Designing a minibinder against cyanobacterial LptC

This site asks a binder to do two kinds of chemistry at once: satisfy the backbone hydrogen bonds of exposed strands, and cover a hydrophobic patch bordered by polar and charged side chains. The target is LptC, the periplasmic protein of the LPS export ABC transporter, from Cyanophyceae.

The target sequence, possibly a single domain: MKNTGKFFGGRFLLGTIMLSSITGCELQDQIRLLMPQPKIEITMEVRSTKPGHYTLSGYTNLPDQTHLTVQAVRSLQVNAASGVLNNQPIRSVLSQRQVQVKHGQWQTEMNLHQALPNGRSIEAWQSNAVQATMVPSDQVQFVATTEPQNRAIELQPNATVKTQFASDGRVFLRVEHSIALAPPTVRSKTVTR

The starting 63-residue minibinder: QRKLVYEIIFEAGGGLSILFEIEVPSEEEAERIMKAIFSLLKKAARASSDDDSEKFRFQLVRQ

Co-folded model of the target and the binder:
């Protein structure tokens, strides 16, 4: 080869150094994408701090700053049900919070009660009309949900974390924890009809 | 089988705001259930109140 190969190789080597730097960064990203992803875990513990007040907390391997929606839910059955409302699960959302994952952990506090003008504390569904028509379950379900961003979802078999699909195809992760809890006792003004 | 989740926001007399959640196969089913709940609660409210100036408000929101 005359001088063309040597000069050509020398000058393209400077360009190759730039390509090698870019390729190195892309290769690291590809290696991360090809490695097995850890199976997603979200735990939930529920602790009572005082009547109607709860601390919910857990561990997760979801990224920090991941948003969780946390709800407390009581199921209601229609009292003299027939027709359309038979077997329909109607759930009262007693409380809802937004929380972020920090250092692999999440924590929030909930108050399941509302204060009435007369000073009594009740659950939201305990209005006279709803109480006359619906029977509460003896359990409260705590639910945490999140939409995982930009990652494949792999769950352990029989894990407490489950997938839930939105109507538009979005996927949500869901974890549940139920406790036995009677609703507050209220003296109703409503006369039995 | 896929189910849709709807929130029914119910405002009762006395300023109470109540959030119901239902799982249904379609928006049409959600509307039927919301109307049935509305009718049932309105009957119960009339039986317990002499004042018909209060109105219930319902809103159906898909999640």
């Amino acid at each position: 080869m005359k001088n063309t190969g040597k000069f050509f190789g020398g000058r393209f080597l400077l360009g190759t150094i730039m390509l090698s730097s870019i390729t190195g960064c892309e290769l690291q990203d590809q290696i991360r994408l090809l490695m097995p992803q850890p199976k997603i875990e979200i735990t939930m513990e529920v602790r009572s701090t005082k009547p109607g007040h709860y601390t919910l907390s857990g561990y997760t391997n979801l990224p920090d700053q991941t948003h969780l929606t946390v709800q407390a839910v009581r199921s209601l059955q229609v009292n003299a049900a027939s027709g359309v409302l038979n077997n329909q699960p109607i759930r009262s959302v007693l409380s809802q919070r937004q929380v972020q994952v920090k250092h692999g952990q999440w924590q929030t506090e909930m108050n399941l009660h509302q204060a009435l003008p007369n000073g009594r504390s009740i659950e939201a569904w305990q209005s006279n009309a709803v109480q006359a028509t619906m029977v509460p379950s003896d359990q409260v379900q705590f639910v945490a949900t999140t939409e995982p961003q930009n990652r494949a979802i792999e769950l352990q078999p029989n894990a407490t974390v489950k997938t839930q699909f939105a109507s538009d195809g979005r996927v949500f992760l869901r974890v549940e924890h139920s406790i036995a809890l009677a609703p507050p006792t209220v003296r109703s003004k409503t006369v039995t009809r | 089988q896929r189910k849709l989740v709807y929130e029914i926001i119910f405002e009762a007399g006395g300023g109470l705001s109540i959030l119901f959640e239902i799982e249904v196969p379609s928006e049409e089913e959600a509307e039927r259930i919301m109307k049935a709940i509305f009718s049932l609660l309105k009957k119960a409210a009339r039986a317990s109140s002499d004042d018909d100036s209060e109105k219930f408000r319902f809103q159906l929101v898909r999640q």

Every structure here is a computed model, and every effect on binding is predicted from those models rather than measured.

At the outset, the binder's second strand pairs with the target, Leu19 and Glu21 making backbone hydrogen bonds to target Val93 and Arg91. Binder Glu21 and Glu23 form salt bridges with that arginine, while the first helix covers target Val78, Leu85, Ile90, Ala129 and Val130. Throughout, residues numbered above 63 are the target's, and the rest are the binder's. Each step makes one or two swaps in the template, the best design so far.

1. Val24His changes a second-strand residue that grazes target Gln88. Scored against the target, the variant shows a large loss in predicted affinity. Histidine gains no firmer hold on Gln88, and the binder shifts, losing the backbone bond between Leu19 and target Val93. Valine suits a strand and may help keep this one aligned.

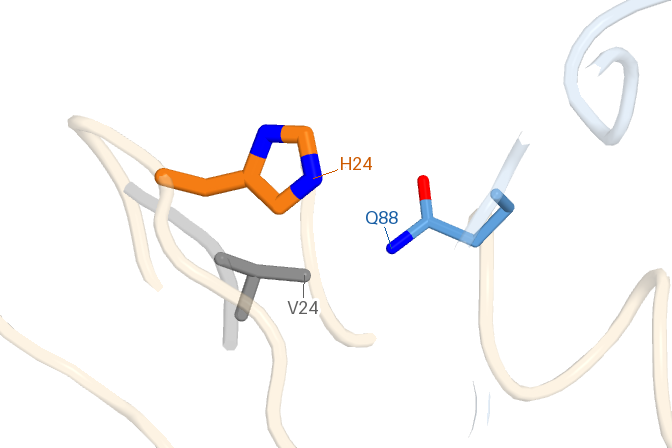
Val24His beside target Gln88, with the old side chain gray, the new one orange and the target's residues blue. These views use one predicted model apiece and draw its polar contacts as dashes; only those that persist from model to model count as bonds in the text.

2. Leu16Arg replaces a second-strand leucine resting against target Ser127. In summary, the prediction is an improvement, and this becomes the template. The arginine brushes target Gln114, Ile122, Ala124 and Ser127. A long side chain with a polar tip may suit this partly polar rim better, although such light contacts are a thin explanation.

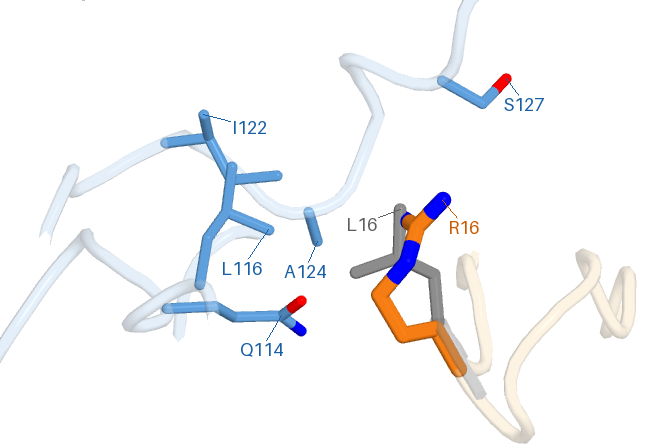
Leu16Arg with target Gln114, Leu116, Ile122, Ala124 and Ser127.

3. Arg2Pro alters a loop residue near the binder's amino terminus that has no lasting contact with the target. Where this swap is made, predicted affinity falls steeply. Proline finds no partner either, and binder Ile18 loses target Ala124 and Trp125. Proline's constrained backbone might disturb the start of the first strand, but the local contacts offer no reason.

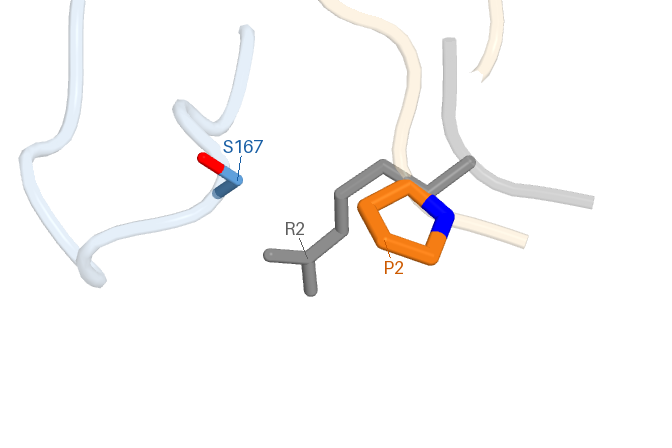
Arg2Pro with target Ser167.

4. Asp52Tyr lies in the second helix, where the aspartate does not engage the target. The variant is predicted to bind far worse. Tyrosine also stays clear, yet binder Ile18 loses target Trp125, Leu41 loses Ala129, and binder Arg62 approaches the similarly charged target Arg91. The effect looks indirect, perhaps passing through the binder's own fold.

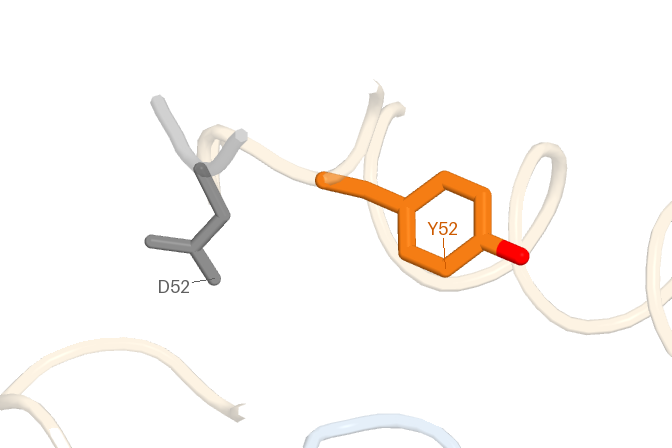
Asp52Tyr, with the old binder laid onto the new pose and no target residue near enough to draw.

5. Ala44Tyr enlarges a first-helix residue that sits against target Ala129. Against the target, this variant gives a large computed loss in affinity. The ring reaches Ala129, Val130 and Thr133, but Leu19 loses its backbone bond to target Val93, and Ile18 leaves Ala124 and Trp125. Accommodating a bulky, rigid ring probably pries the second strand from its seat.

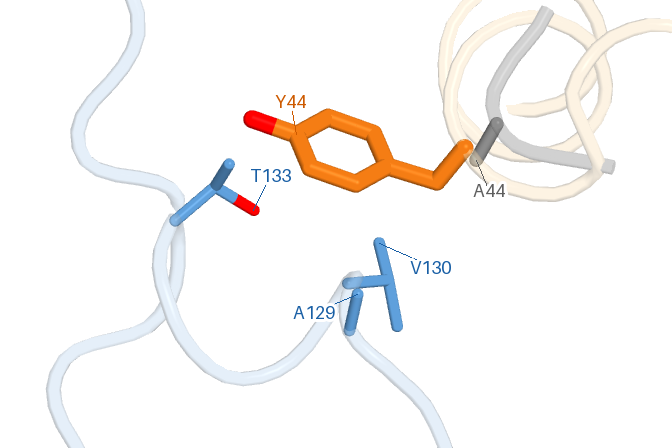
Ala44Tyr with target Ala129, Val130 and Thr133, the old binder laid onto the new pose.

6. Glu7Gln neutralizes a first-strand residue in glancing contact with target Gln71 and Gln96. The predicted result is a major setback. Glutamine keeps both faint contacts, while elsewhere Ile18 loses target Ala124 and Trp125, and Leu40 trades Thr133 for Leu85. Nothing in the contacts at position 7 accounts for so large an effect.

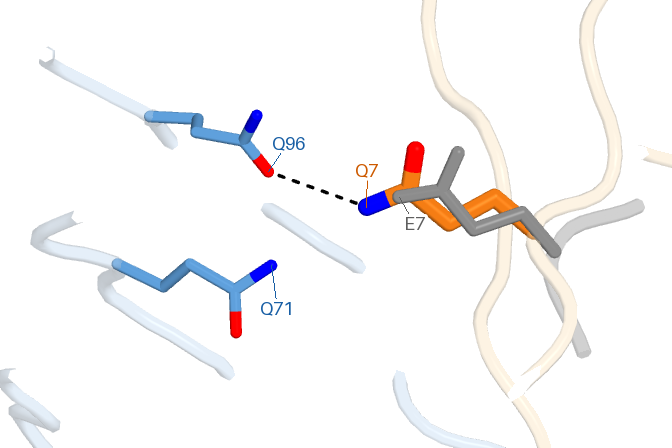
Glu7Gln with target Gln71 and Gln96.

7. Ser48Gln + Gln59Thr changes the first helix and third strand, at positions with no steady hold on the target. With these swaps, modelled affinity climbs, and both enter the template. Gln48 lies against target Asn128 and hydrogen bonds to its backbone, Thr59 has no regular partner, and binder Val5 gains a backbone bond to target Ser167. Glutamine's longer reach is a plausible cause, but neither swap is tested alone.

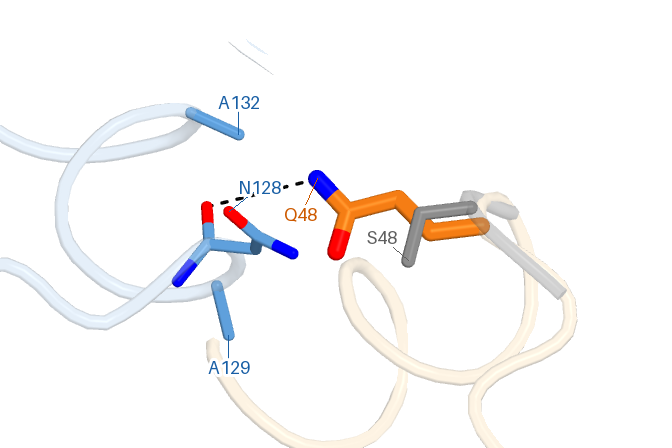
Ser48Gln with target Asn128, Ala129 and Ala132.

8. Leu4Lys + Val5Ile alters the first strand, where Leu4 touches target Ser167 and Val5 makes backbone bonds to Phe165 and Ser167. The variant is expected to bind about equally well, so the template stands. Lysine adds contact with Phe165 and isoleucine keeps both bonds, while the second strand loses some packing on target Leu76 and Arg91. The gains and losses may cancel.

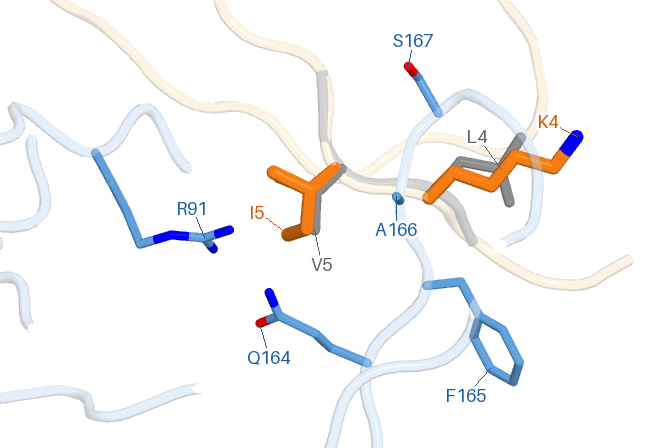
Leu4Lys + Val5Ile with target Arg91, Gln164, Phe165, Ala166 and Ser167.

9. Ala36Trp replaces a first-helix alanine lying against target Leu85. Evaluated on the target, the variant suffers a large predicted loss in affinity. Tryptophan reaches Val78, Val84 and Met134, but the binder moves, and Val5 loses its backbone bonds to target Phe165 and Ser167. The patch is chemically compatible, so the trouble is probably the size of the ring.

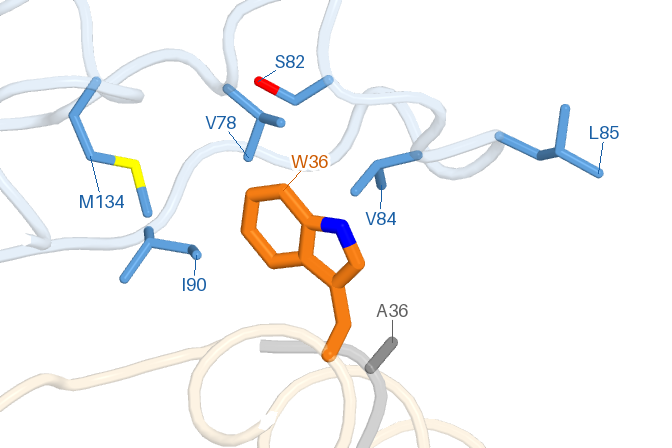
Ala36Trp with target Val78, Val84, Leu85, Ile90 and Met134.

10. Glu23Gln + Leu41Ile changes a second-strand salt bridge partner of target Arg91 and a first-helix leucine touching Ala129 and Val130. Overall, the computed change is neutral, and neither swap is kept. Gln23 still rests on Arg91 without the salt bridge, while Ile41 contacts Val130 and Thr133. That charge pair seems dispensable, unless new contacts, such as binder Phe10 on Val130, compensate.

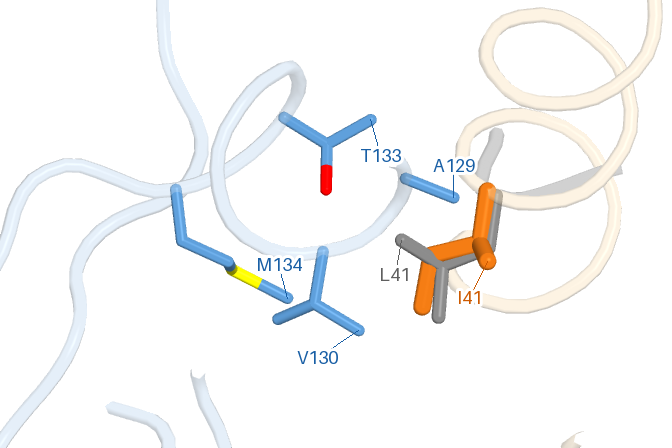
Leu41Ile with target Ala129, Val130, Thr133 and Met134.

11. Ala44Glu returns to the helix alanine facing target Ala129. With glutamate there, predicted affinity is preserved, and the template stays. The side chain touches Ala129, Ala132 and Thr133. Unlike tyrosine, flexible glutamate can presumably lie along the target helix and turn its charge toward water, fitting without adding anything useful.

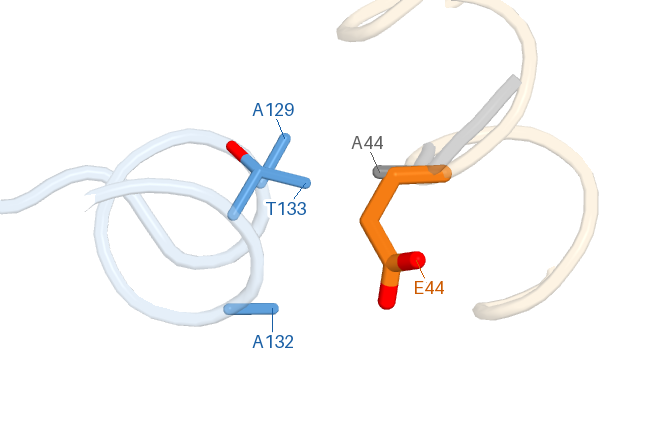
Ala44Glu with target Ala129, Ala132 and Thr133.

12. Glu7Tyr + Ala12Met changes two first-strand residues, the glutamate skimming target Gln71 and the alanine lacking any consistent contact. The variant is predicted to bind better and becomes the template. Tyr7 hydrogen bonds to Gln71 and leans on Val93, and Met12 reaches Ser127, although binder Glu21 loses its bond to Gln71 and Phe20 loses some packing. Tyrosine may supply reach and nonpolar surface that glutamine lacks at position 7, but the credit belongs to the pair.

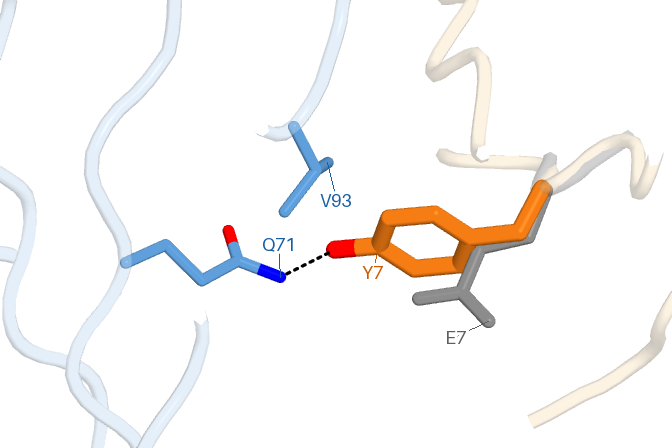
Glu7Tyr with target Gln71 and Val93.

13. Tyr6Trp + Asp50Asn alters a first-strand tyrosine against target Ser167 and a loop aspartate with no stable target partner. Scored against the target, it shows a large loss in computed affinity. The binder cannot be placed reliably, so there are no new contacts to interpret, and either swap could be responsible.

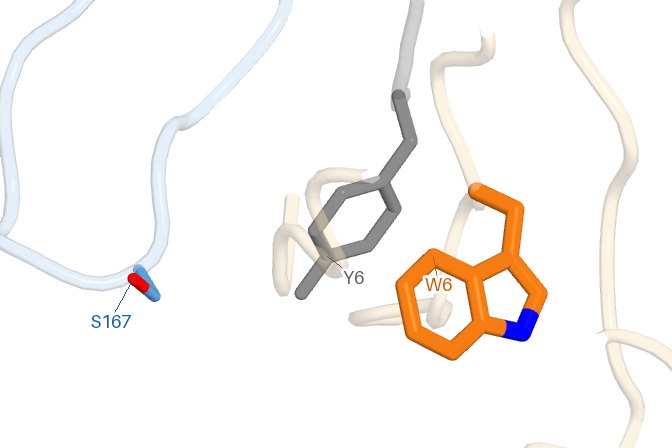
Tyr6Trp with target Ser167.

14. Ile37Leu moves the branch point of a first-helix side chain that touches target Ile90. The prediction amounts to a neutral change, and isoleucine stays. Leucine keeps Ile90 and adds Met134, suggesting that this hydrophobic spot accepts either shape.

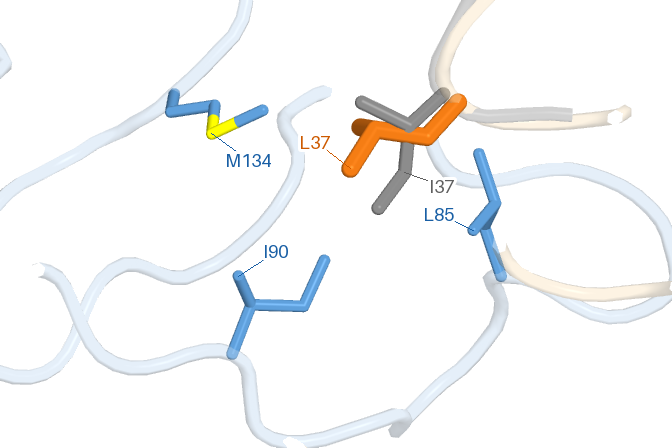
Ile37Leu with target Leu85, Ile90 and Met134.

15. Val5Ile, now alone, changes the first-strand residue whose backbone bonds to target Phe165. Where it is made, modelled affinity holds level, leaving the template as it is. Isoleucine keeps the bond and adds contact with Gln164. This position probably works mainly through its backbone, which both side chains support.

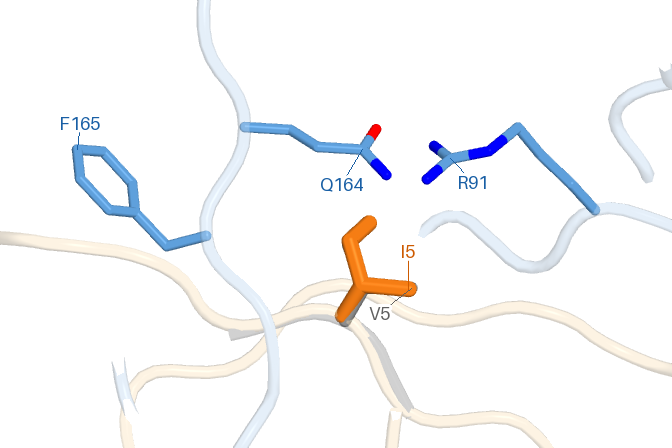
Val5Ile with target Arg91, Gln164 and Phe165.

16. Leu41Ile + Ala44Glu combines two first-helix swaps, where both old residues touch target Ala129 and the leucine also meets Val130. The variant is expected to bind about as well, and is not carried forward. Ile41 contacts Val130 and Thr133, Glu44 contacts Ala129 and Ala132, and binder Leu40 exchanges Val78 and Thr133 for Leu85. The helix appears to redistribute its packing without net benefit.

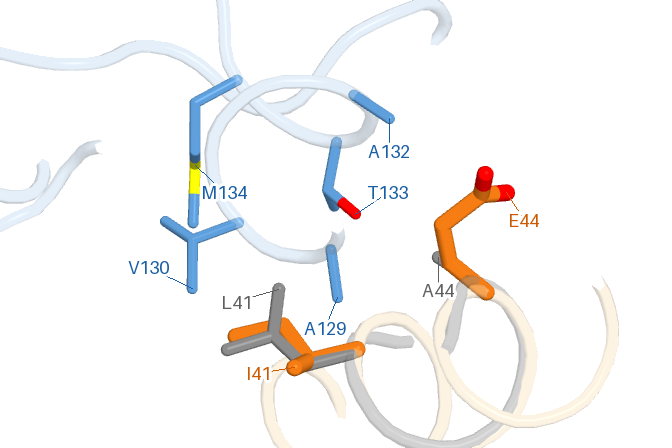
Leu41Ile + Ala44Glu with target Ala129, Val130, Ala132, Thr133 and Met134.

The best design is the template from step 12, carrying Glu7Tyr + Ala12Met + Leu16Arg + Ser48Gln + Gln59Thr. It is predicted to bind far better than the start, with a confidently modelled interface.

Its sequence: QRKLVYYIIFEMGGGRSILFEIEVPSEEEAERIMKAIFSLLKKAARAQSDDDSEKFRFTLVRQ

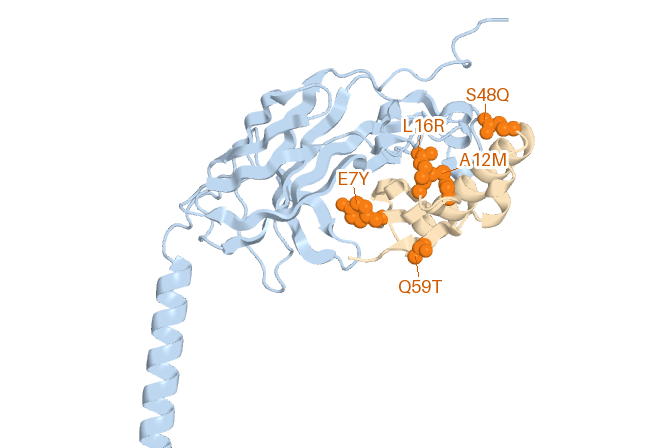
The whole final complex, with the target pale blue, the binder pale orange and side chains that differ from the start as orange spheres.

For this target, the predictions favor backbone pairing at two places: binder Leu19 and Glu21 with target Val93 and Arg91, and binder position 5, valine or isoleucine, with Phe165. Glu21 and Glu23 complement the charge of Arg91, though the latter may be replaceable. On the first helix, medium aliphatic side chains at 33, 37, 40 and 41 cover the hydrophobic patch, with alanine at 36 and alanine or glutamate at 44.

Around that core, the favored designs carry long side chains that reach polar groups. Arg16 bonds to the backbone of target Ala124 in the final model, Gln48 bonds to that of Asn128, Tyr7 meets Gln71, and Met12 lies on Ser127. Only Arg16 is tested on its own.

The predictions argue against large aromatics at binder positions 36 and 44 and histidine at 24, all of which cost backbone pairing. They also disfavor Pro2, Gln7, Tyr52 and the combination of Trp6 with Asn50, for less evident reasons. In these models, extra side-chain contact does not repay a disrupted strand pairing.